# Side-chain changes in a minibinder against a Bellilinea nucleotidyltransferase family protein

The target was a nucleotidyltransferase family protein from Bellilinea.

Target sequence: MLPREFETALQTILEQLTGLPEAWALTGSVGMVLQGMPLQVHDIDVQTSPLGAIQIQQRLEGWMVEPVRQVESSFMRSLLGRAVVEGVEVEIIGGVQKRLEGGGWEEPVNVAEHRRRVEWRGLNVPVLVLEYEAEAYRRMGRLEKAEKIRRWLDSTKPLD

Starting binder sequence: TMYDIVLAEAKDPATSPEDRKLLEQWLKKNGGEAGIVKAKGPKFSRFYRTPEQDDDSEFLDMSDEGIAAARRRR

Folding the sequences together gives this model.
């Protein structure tokens, strides 16, 4: 279950993002907890398109602490912004592209293709499916996290 | 770059006037390559962490017994 401050923050986010034109989904620990995995939560992560990140920044204007800007590492790039809602840190990440082995960048992720909805407090909350999360962690070299997600998935699947 | 992706969308005739205004405001504040922030350190962003910066303690008991208990709580 989510701590109370995370429930309050999530409620606010869901209200502010009602009707957002771009597809978005919860990712990271909160998204996985809402799907039943036993995790300790640390922040709320929202994944979306580049336009979606800019739209969300507008919707959360009063809570933003770091504006949406270009971020890059050796293995991925995206837009990234940060808000604080009810004392909870919120990351907004848009247009994630992973670096290809031969150089260059894959297409920005299409969040709508990898999300499902889960019921939470009478709301339908969009979350990234766990199969996608596991593969994303594997591609980033975070193999222990990927394995833990896959162990969870295997425990829920019928055998045969 | 991500700047170029945003620029292309701002120029797309299908983009609504409201969204185009948001994109253009963003473009004015965010230069091309010089505006790219390099992800550094474990506190920068949990999303950008390397394997060495990762903290697996957030996954609670993932033994067979721990998974079974978590499934019963659902």

All structures and binding effects described here came from computation, and none was measured.

## The binder's long loop and its flanking helices

The first candidate changed D to E at position 56 and F to Y at position 59, and predicted binding stayed about level. E56 remained near target E144, preserving a pairing of like charges. Y59 kept the phenylalanine's contacts with target L39, K145 and K148 but lost those with M37 and I149. The starting sequence remained the working design.

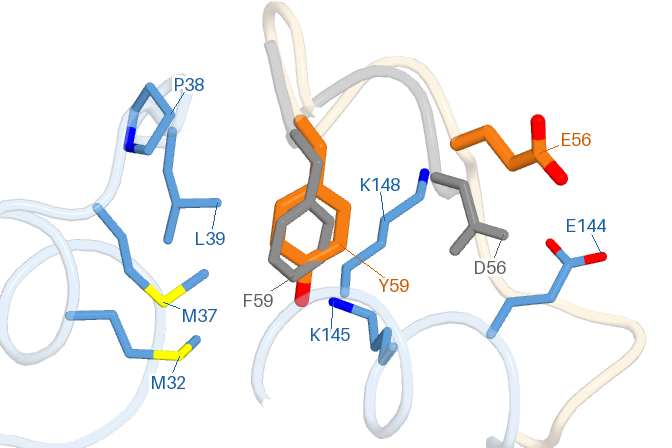
Mutations F to Y at position 59 and D to E at position 56 near target L39, E144, K145 and K148, with old side chains gray, new ones orange and target residues blue. Each close-up shows one of several predicted models, with close polar atoms joined by dashes; the discussion ignores those that don't recur across predictions.

The next candidate combined L to W at position 23, F to L at position 44, R to K at position 46 and F to L at position 47. It scored below the working design and was dropped. W23 extended from target L51 to I54 and Q55, while binder D19 lost its hydrogen bond to Q55. L44 preserved the old contacts, K46 exchanged target H42 for a backbone hydrogen bond to R142, and L47 no longer reached target V96. Crowding at 23 or poorer filling at 47 could have contributed.

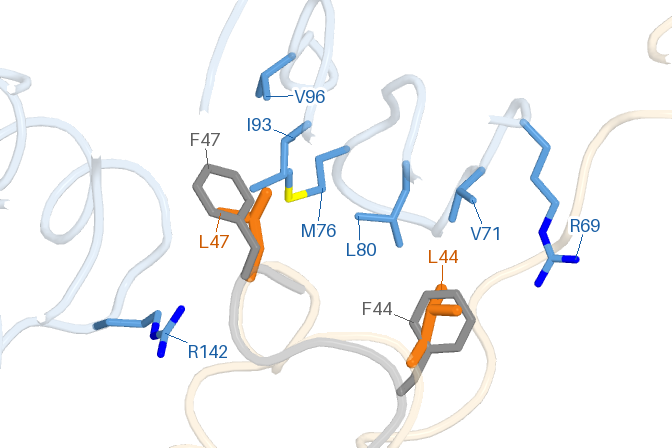
Mutations F to L at positions 44 and 47, with target V71, M76, L80, I93 and V96.

Computed binding went down with E to W at position 9, L to V at position 22, R to Y at position 49 and F to Y at position 59. W9 added target P50, V22 traded target Q55 for I54, and Y49 rested against target R142. Y59 again missed target M37 and I149, and binder D54 lost its salt bridge to K145. Both losses had also occurred in the first candidate without a penalty, so they did not explain this rejection alone.

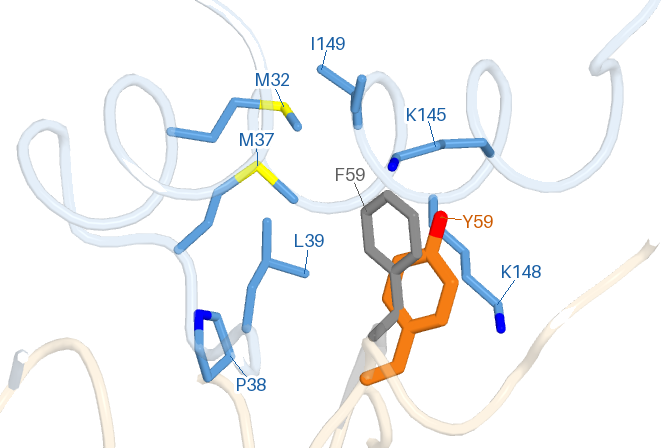
Mutation F to Y at position 59, with target M37, L39, K145, K148 and I149.

Four mutations, G to F at position 32, F to M at position 47, M to F at position 62 and R to Y at position 71, left the score essentially unchanged and were not kept. F32 lost the glycine's backbone hydrogen bond to target Q70. M47 gave up target V96 but bonded through its backbone to R142. In the C-terminal segment, F62 added target M37, whereas Y71 lost W152 and S155. Gains and losses may have cancelled.

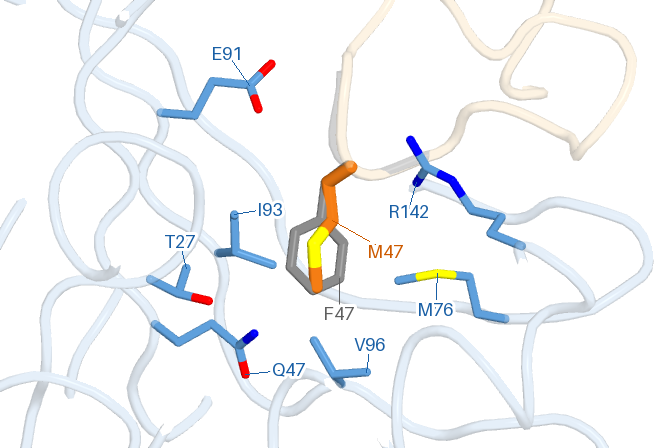
Mutation F to M at position 47, with target M76, I93, V96 and R142.

A candidate with R to F at position 49, D to K at position 64, I to V at position 67 and R to M at position 73 was about as likely to bind, by the model, and was set aside. F49 lay against target R142. K64 abolished the salt bridge to target R151, the shorter V67 only grazed target W152, and M73 made no lasting contact. This tolerance suggested that the binder's third helix contributed modestly.

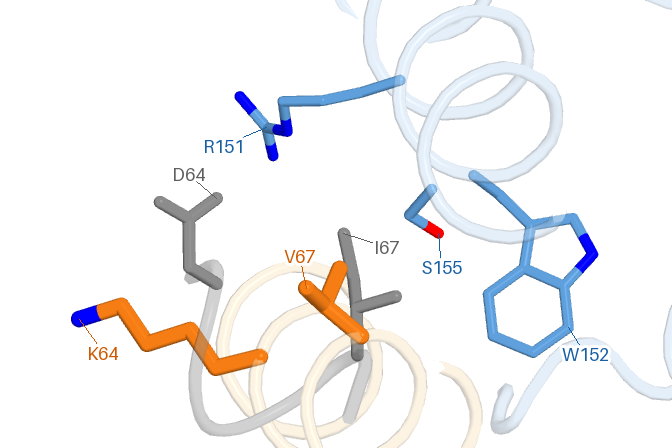
Mutations I to V at position 67 and D to K at position 64, with target R151, W152 and S155.

Predicted binding was weaker after Y to F at position 3, G to V at position 32, A to V at position 39 and F to Y at position 59, so the working design stood. F3 and V39 retained their backbone hydrogen bonds to target Q70 and E72, respectively, but V32 lost its bond to Q70. Y59 touched only target L39 and K148. Its hydroxyl may have suited this largely nonpolar site poorly, although the mutation was never tested alone.

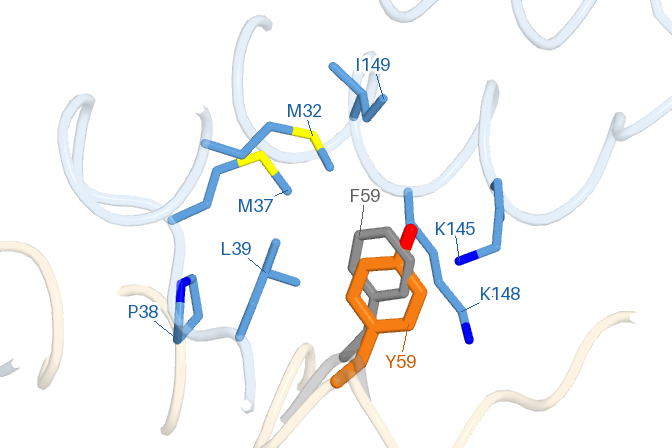
Mutation F to Y at position 59, with target M37, L39, K148 and I149.

Changing Y to I at position 48 and S to E at position 63 gave a design that was inferior by the score and was discarded. Y48 had lain against target V71, E72, S73, M76 and R77 and had hydrogen-bonded to S78 and the V71 backbone. I48, with neither ring nor hydroxyl, held none of these contacts, and binder F44 lost target L80 and R82. Position 63 stayed marginal to the interface, making the tyrosine's removal the likelier cause.

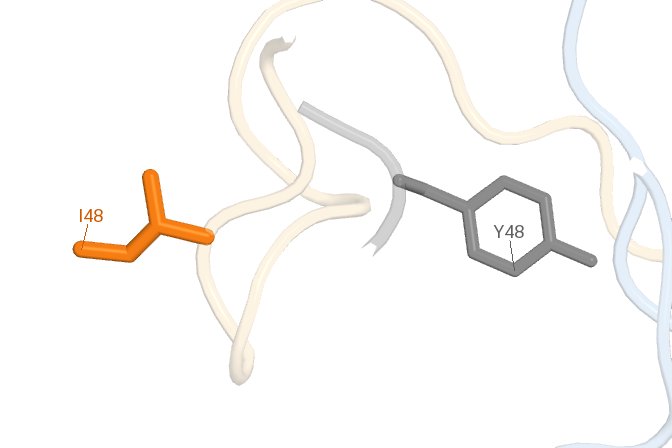
Mutation Y to I at position 48, with the old binder overlaid on the new pose and no target residue near enough to draw.

## The target surface around P38 and its neighbouring sites

The combination of T to E at position 1, R to I at position 46, R to E at position 49 and L to Y at position 60 scored level with the working design and was not adopted. E1 stayed peripheral, I46 moved from target H42 to D45 and E91, and Y60 added target Q40. E49 formed a salt bridge with target R142. Losses elsewhere may have offset these additions, as binder F47 left target M76 and V96, and D54 lost its bridge to K145.

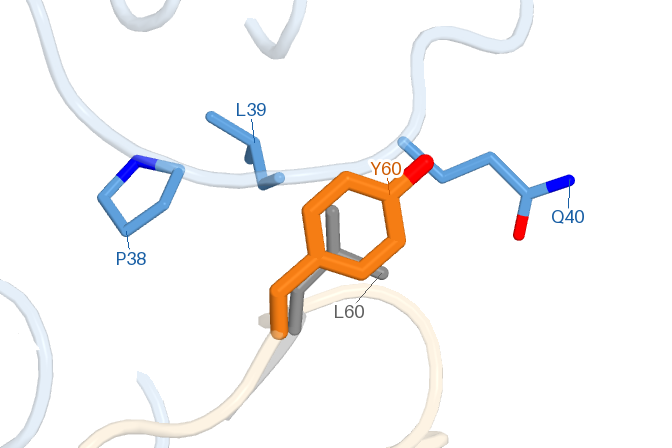
Mutation L to Y at position 60, with target P38, L39 and Q40.

With E to Q at position 9, K to R at position 38, L to A at position 60 and M to L at position 62, computed binding went up. Q9 kept its contact with target L51 while removing a negative charge near target E22. R38 only brushed target E72, and A60 surrendered the leucine's contacts with target P38 and L39. L62 lost a backbone hydrogen bond to target R151 but added M37, L39 and W152 to the methionine's P38 and K148. Relief of repulsion and fuller hydrophobic packing were both plausible causes. This candidate became the working design, carrying all four mutations forward.

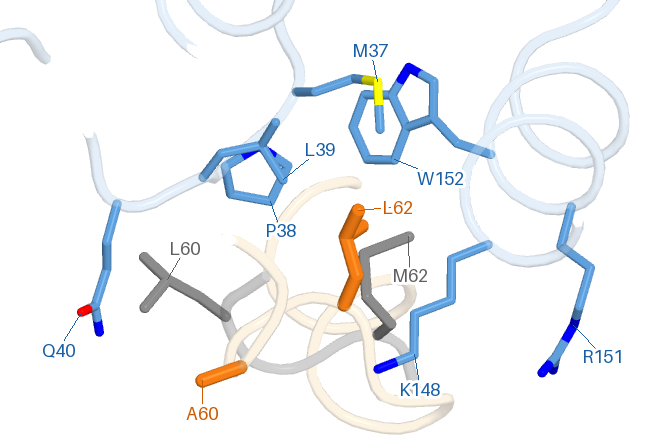
Mutations M to L at position 62 and L to A at position 60, with target M37, P38, L39, K148 and W152.

## The edges of the interface

Replacing I with A at position 36 and R with A at position 71 made no clear difference to predicted binding, and neither mutation was retained. A36 still met target Q70 and added V71, although binder G31 and G32 lost their backbone bonds to Q70. A71 touched target S155 without the arginine's hydrogen bond. Neither long side chain appeared essential.

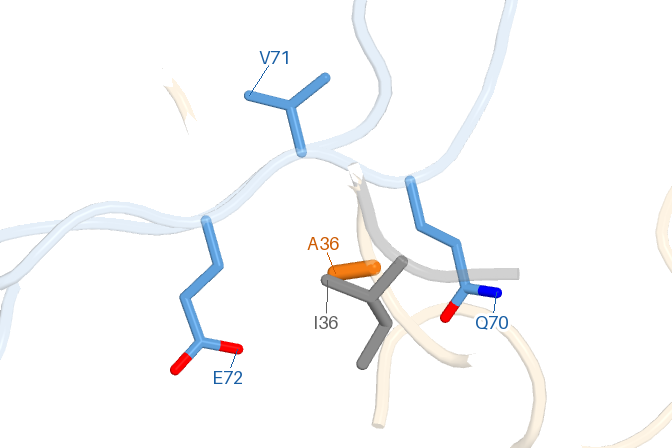
Mutation I to A at position 36, with target Q70, V71 and E72.

A candidate bearing Q to F at position 9 and A to L at position 39 scored far below the working design and was rejected. F9 shifted from target L51 to P50. L39 on the binder kept its backbone pairing with target E72 and pressed against V71. Binder Y48 lost its hydrogen bond to V71, and F47 and R49 lost theirs to target R142. The added bulk may have displaced the central loop, but either mutation could have been responsible.

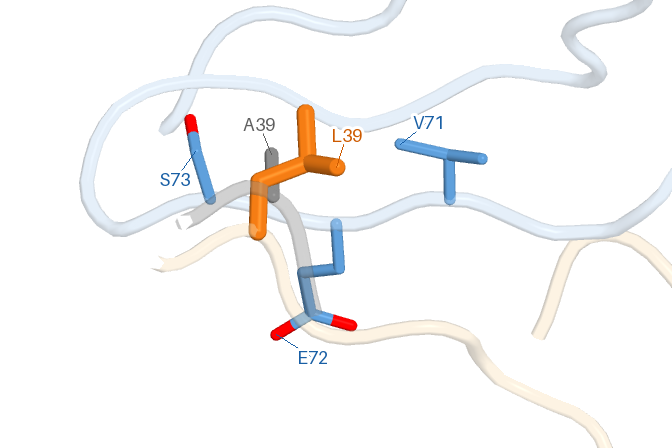
Mutation A to L at position 39, with target V71, E72 and S73.

The pair L to R at position 23 and R to E at position 71 made the binder much less likely to bind, by the model, and was also dropped. R23 still met target L51, but placed a charge against that hydrophobic residue, and binder Q9 lost its own L51 contact. E71 no longer engaged target S155. Because tyrosine and alanine had been tolerated at 71, a newly introduced charge seemed a likelier cause than the missing arginine. The contacts did not fully explain the size of the decline.

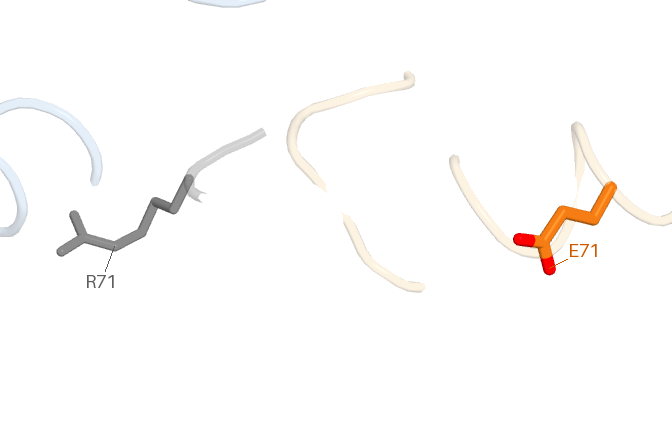
Mutation R to E at position 71, with the old binder overlaid on the new pose and no target residue within drawing range.

Computed binding held steady with Q to A at position 9, R to F at position 49, P to M at position 51 and S to T at position 57. A9 and F49 made no persistent contact, and T57 lost the serine's hydrogen bond to target H42. M51 reached well beyond the proline's contact at target G141, meeting M76, A136, Y137 and M140. This new hydrophobic packing may only have compensated for the losses, and the working design was kept.

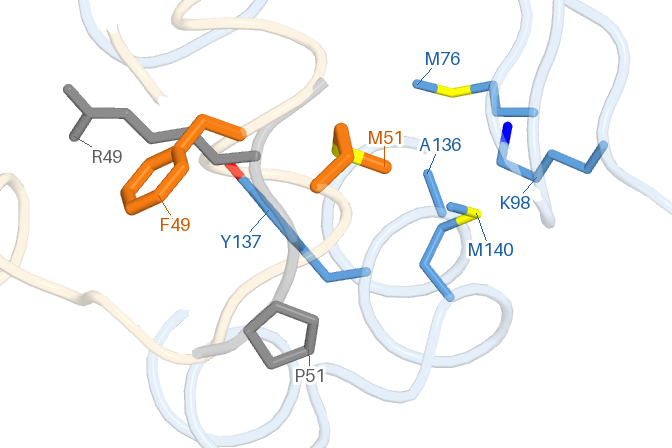
Mutations P to M at position 51 and R to F at position 49, with the old binder overlaid on the new pose and target M76, A136, Y137 and M140 drawn.

## The binder's helices and adjoining loops

The candidate with M to E at position 2, R to E at position 46, D to E at position 54 and L to I at position 62 was inferior by the score and was not kept. E2 lost target R77 and G95 and brought a carboxylate beside L79. I62 no longer reached target W152. E46 formed salt bridges with target R142 and K145, and E54 preserved the aspartate's bridges to both. The extra charge pairing apparently did not outweigh poorer packing.

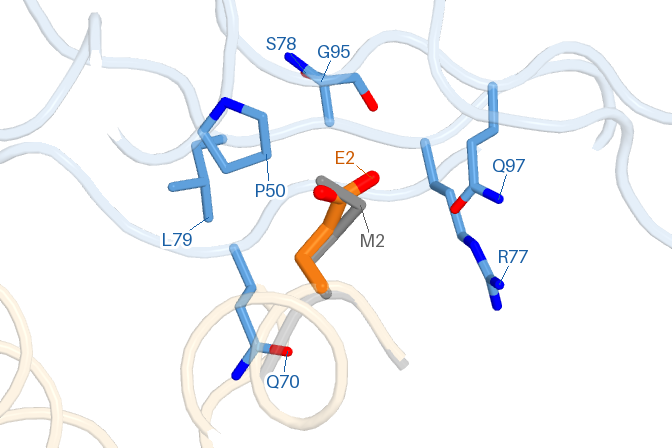
Mutation M to E at position 2, with target Q70, R77, S78, L79 and G95.

L to V at position 22 together with V to L at position 37 scored on a par with the working design, which stayed in place. V22 exchanged target Q55 for L51 and I54, while binder V6 lost I54. L37 reproduced the valine's contact with target R69 and its backbone bonds to Q70 and E72, consistent with an interaction that depended mainly on the main chain.

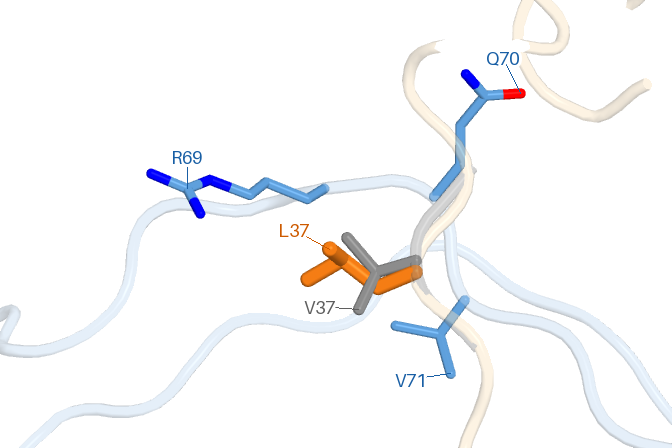
Mutation V to L at position 37, with target R69, Q70 and V71.

Predicted binding was likewise unaltered by L to F at position 62 and A to G at position 70, and neither was taken forward. F62 retained target M37, P38, K148 and W152 but missed L39. G70, lacking a methyl group, lost target W152. The site at 62 seemed to accommodate a ring without evident benefit.

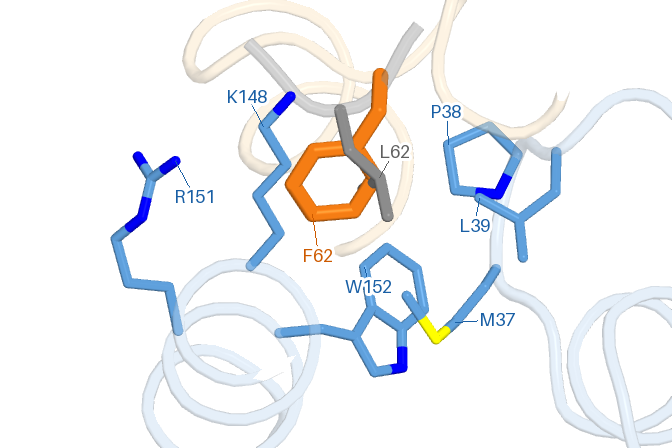
Mutation L to F at position 62, with target M37, P38, L39, K148 and W152.

Mutating L to Y at position 22 and P to D at position 51 weakened predicted binding, and the candidate was discarded. Y22 kept target Q58 but lost Q55. D51 moved from target G141 to R142 without forming a salt bridge, and binder M2 lost target R77. The ring may have been too large at 22, or the charge unsuitable at 51, where methionine had found hydrophobic partners.

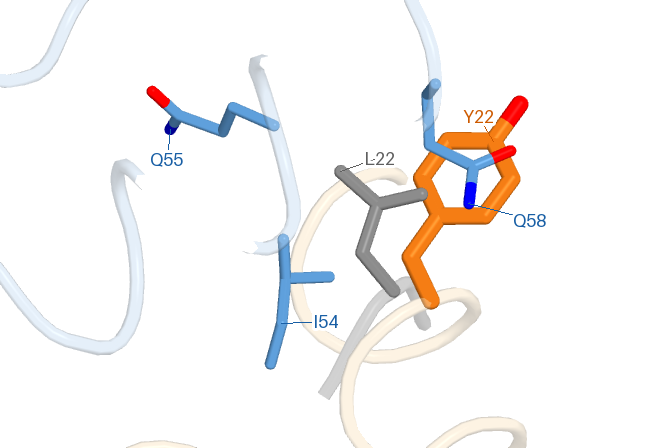
Mutation L to Y at position 22, with target I54, Q55 and Q58.

A candidate with T to S at position 1 and M to L at position 2 scored above the working design and replaced it. S1 remained at the fringe, near target Q70 and R77. L2 kept target R77, S78 and L79 but gave up Q70 and G95, while binder I5 gained target P108. The more compact leucine may have seated the first helix better, although the contacts offered no firm explanation.

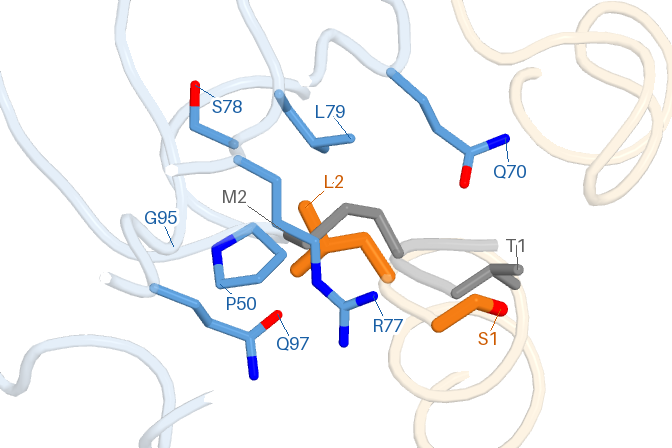
Mutations M to L at position 2 and T to S at position 1, with target Q70, R77, S78 and L79.

## The resulting interface

That candidate was the best overall and scored far above the starting design, with a confidently predicted interface. It differed from the start at S1, L2, Q9, R38, A60 and L62, and in its model R38 formed a salt bridge with target E72.

Final binder sequence: SLYDIVLAQAKDPATSPEDRKLLEQWLKKNGGEAGIVRAKGPKFSRFYRTPEQDDDSEFADLSDEGIAAARRRR

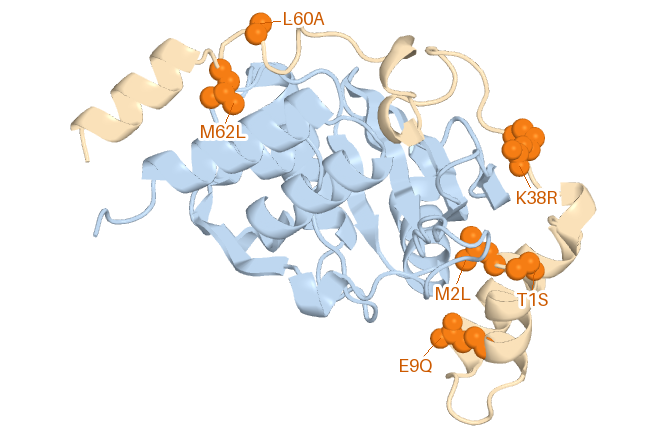
The whole final complex, with the target pale blue, the binder pale orange and side chains that differ from the start shown as orange spheres.

Since mutations were always made in groups, preferences at single positions remained inferences. On the binder's first two helices, the predictions favored leucine at 2 beside target L79, a modest uncharged residue at 9 and leucine at 23 beside target L51, and an aliphatic residue at 22. Binder W26, never varied, covered target I54, Q70 and L79.

In the long loop, the predictions favored preserving the backbone pairing of positions 37 and 39 with target Q70 and E72, with alanine at 39. They also favored tyrosine at 48 for packing and hydrogen bonding around target V71 and S78, and a sizeable hydrophobic residue at 47 against M76 and I93. Binder D54 and E58 complemented the basic patch at target R142 and K145, while F59 and L62 covered the surface around target L39, K148 and W152.

The predictions argued against removing Y48, adding bulk at 9, 22, 23 or 39, and introducing charge at 2, 23, 51 or 71. They favored well-fitted hydrophobic side chains and intact loop hydrogen bonds over additional salt bridges.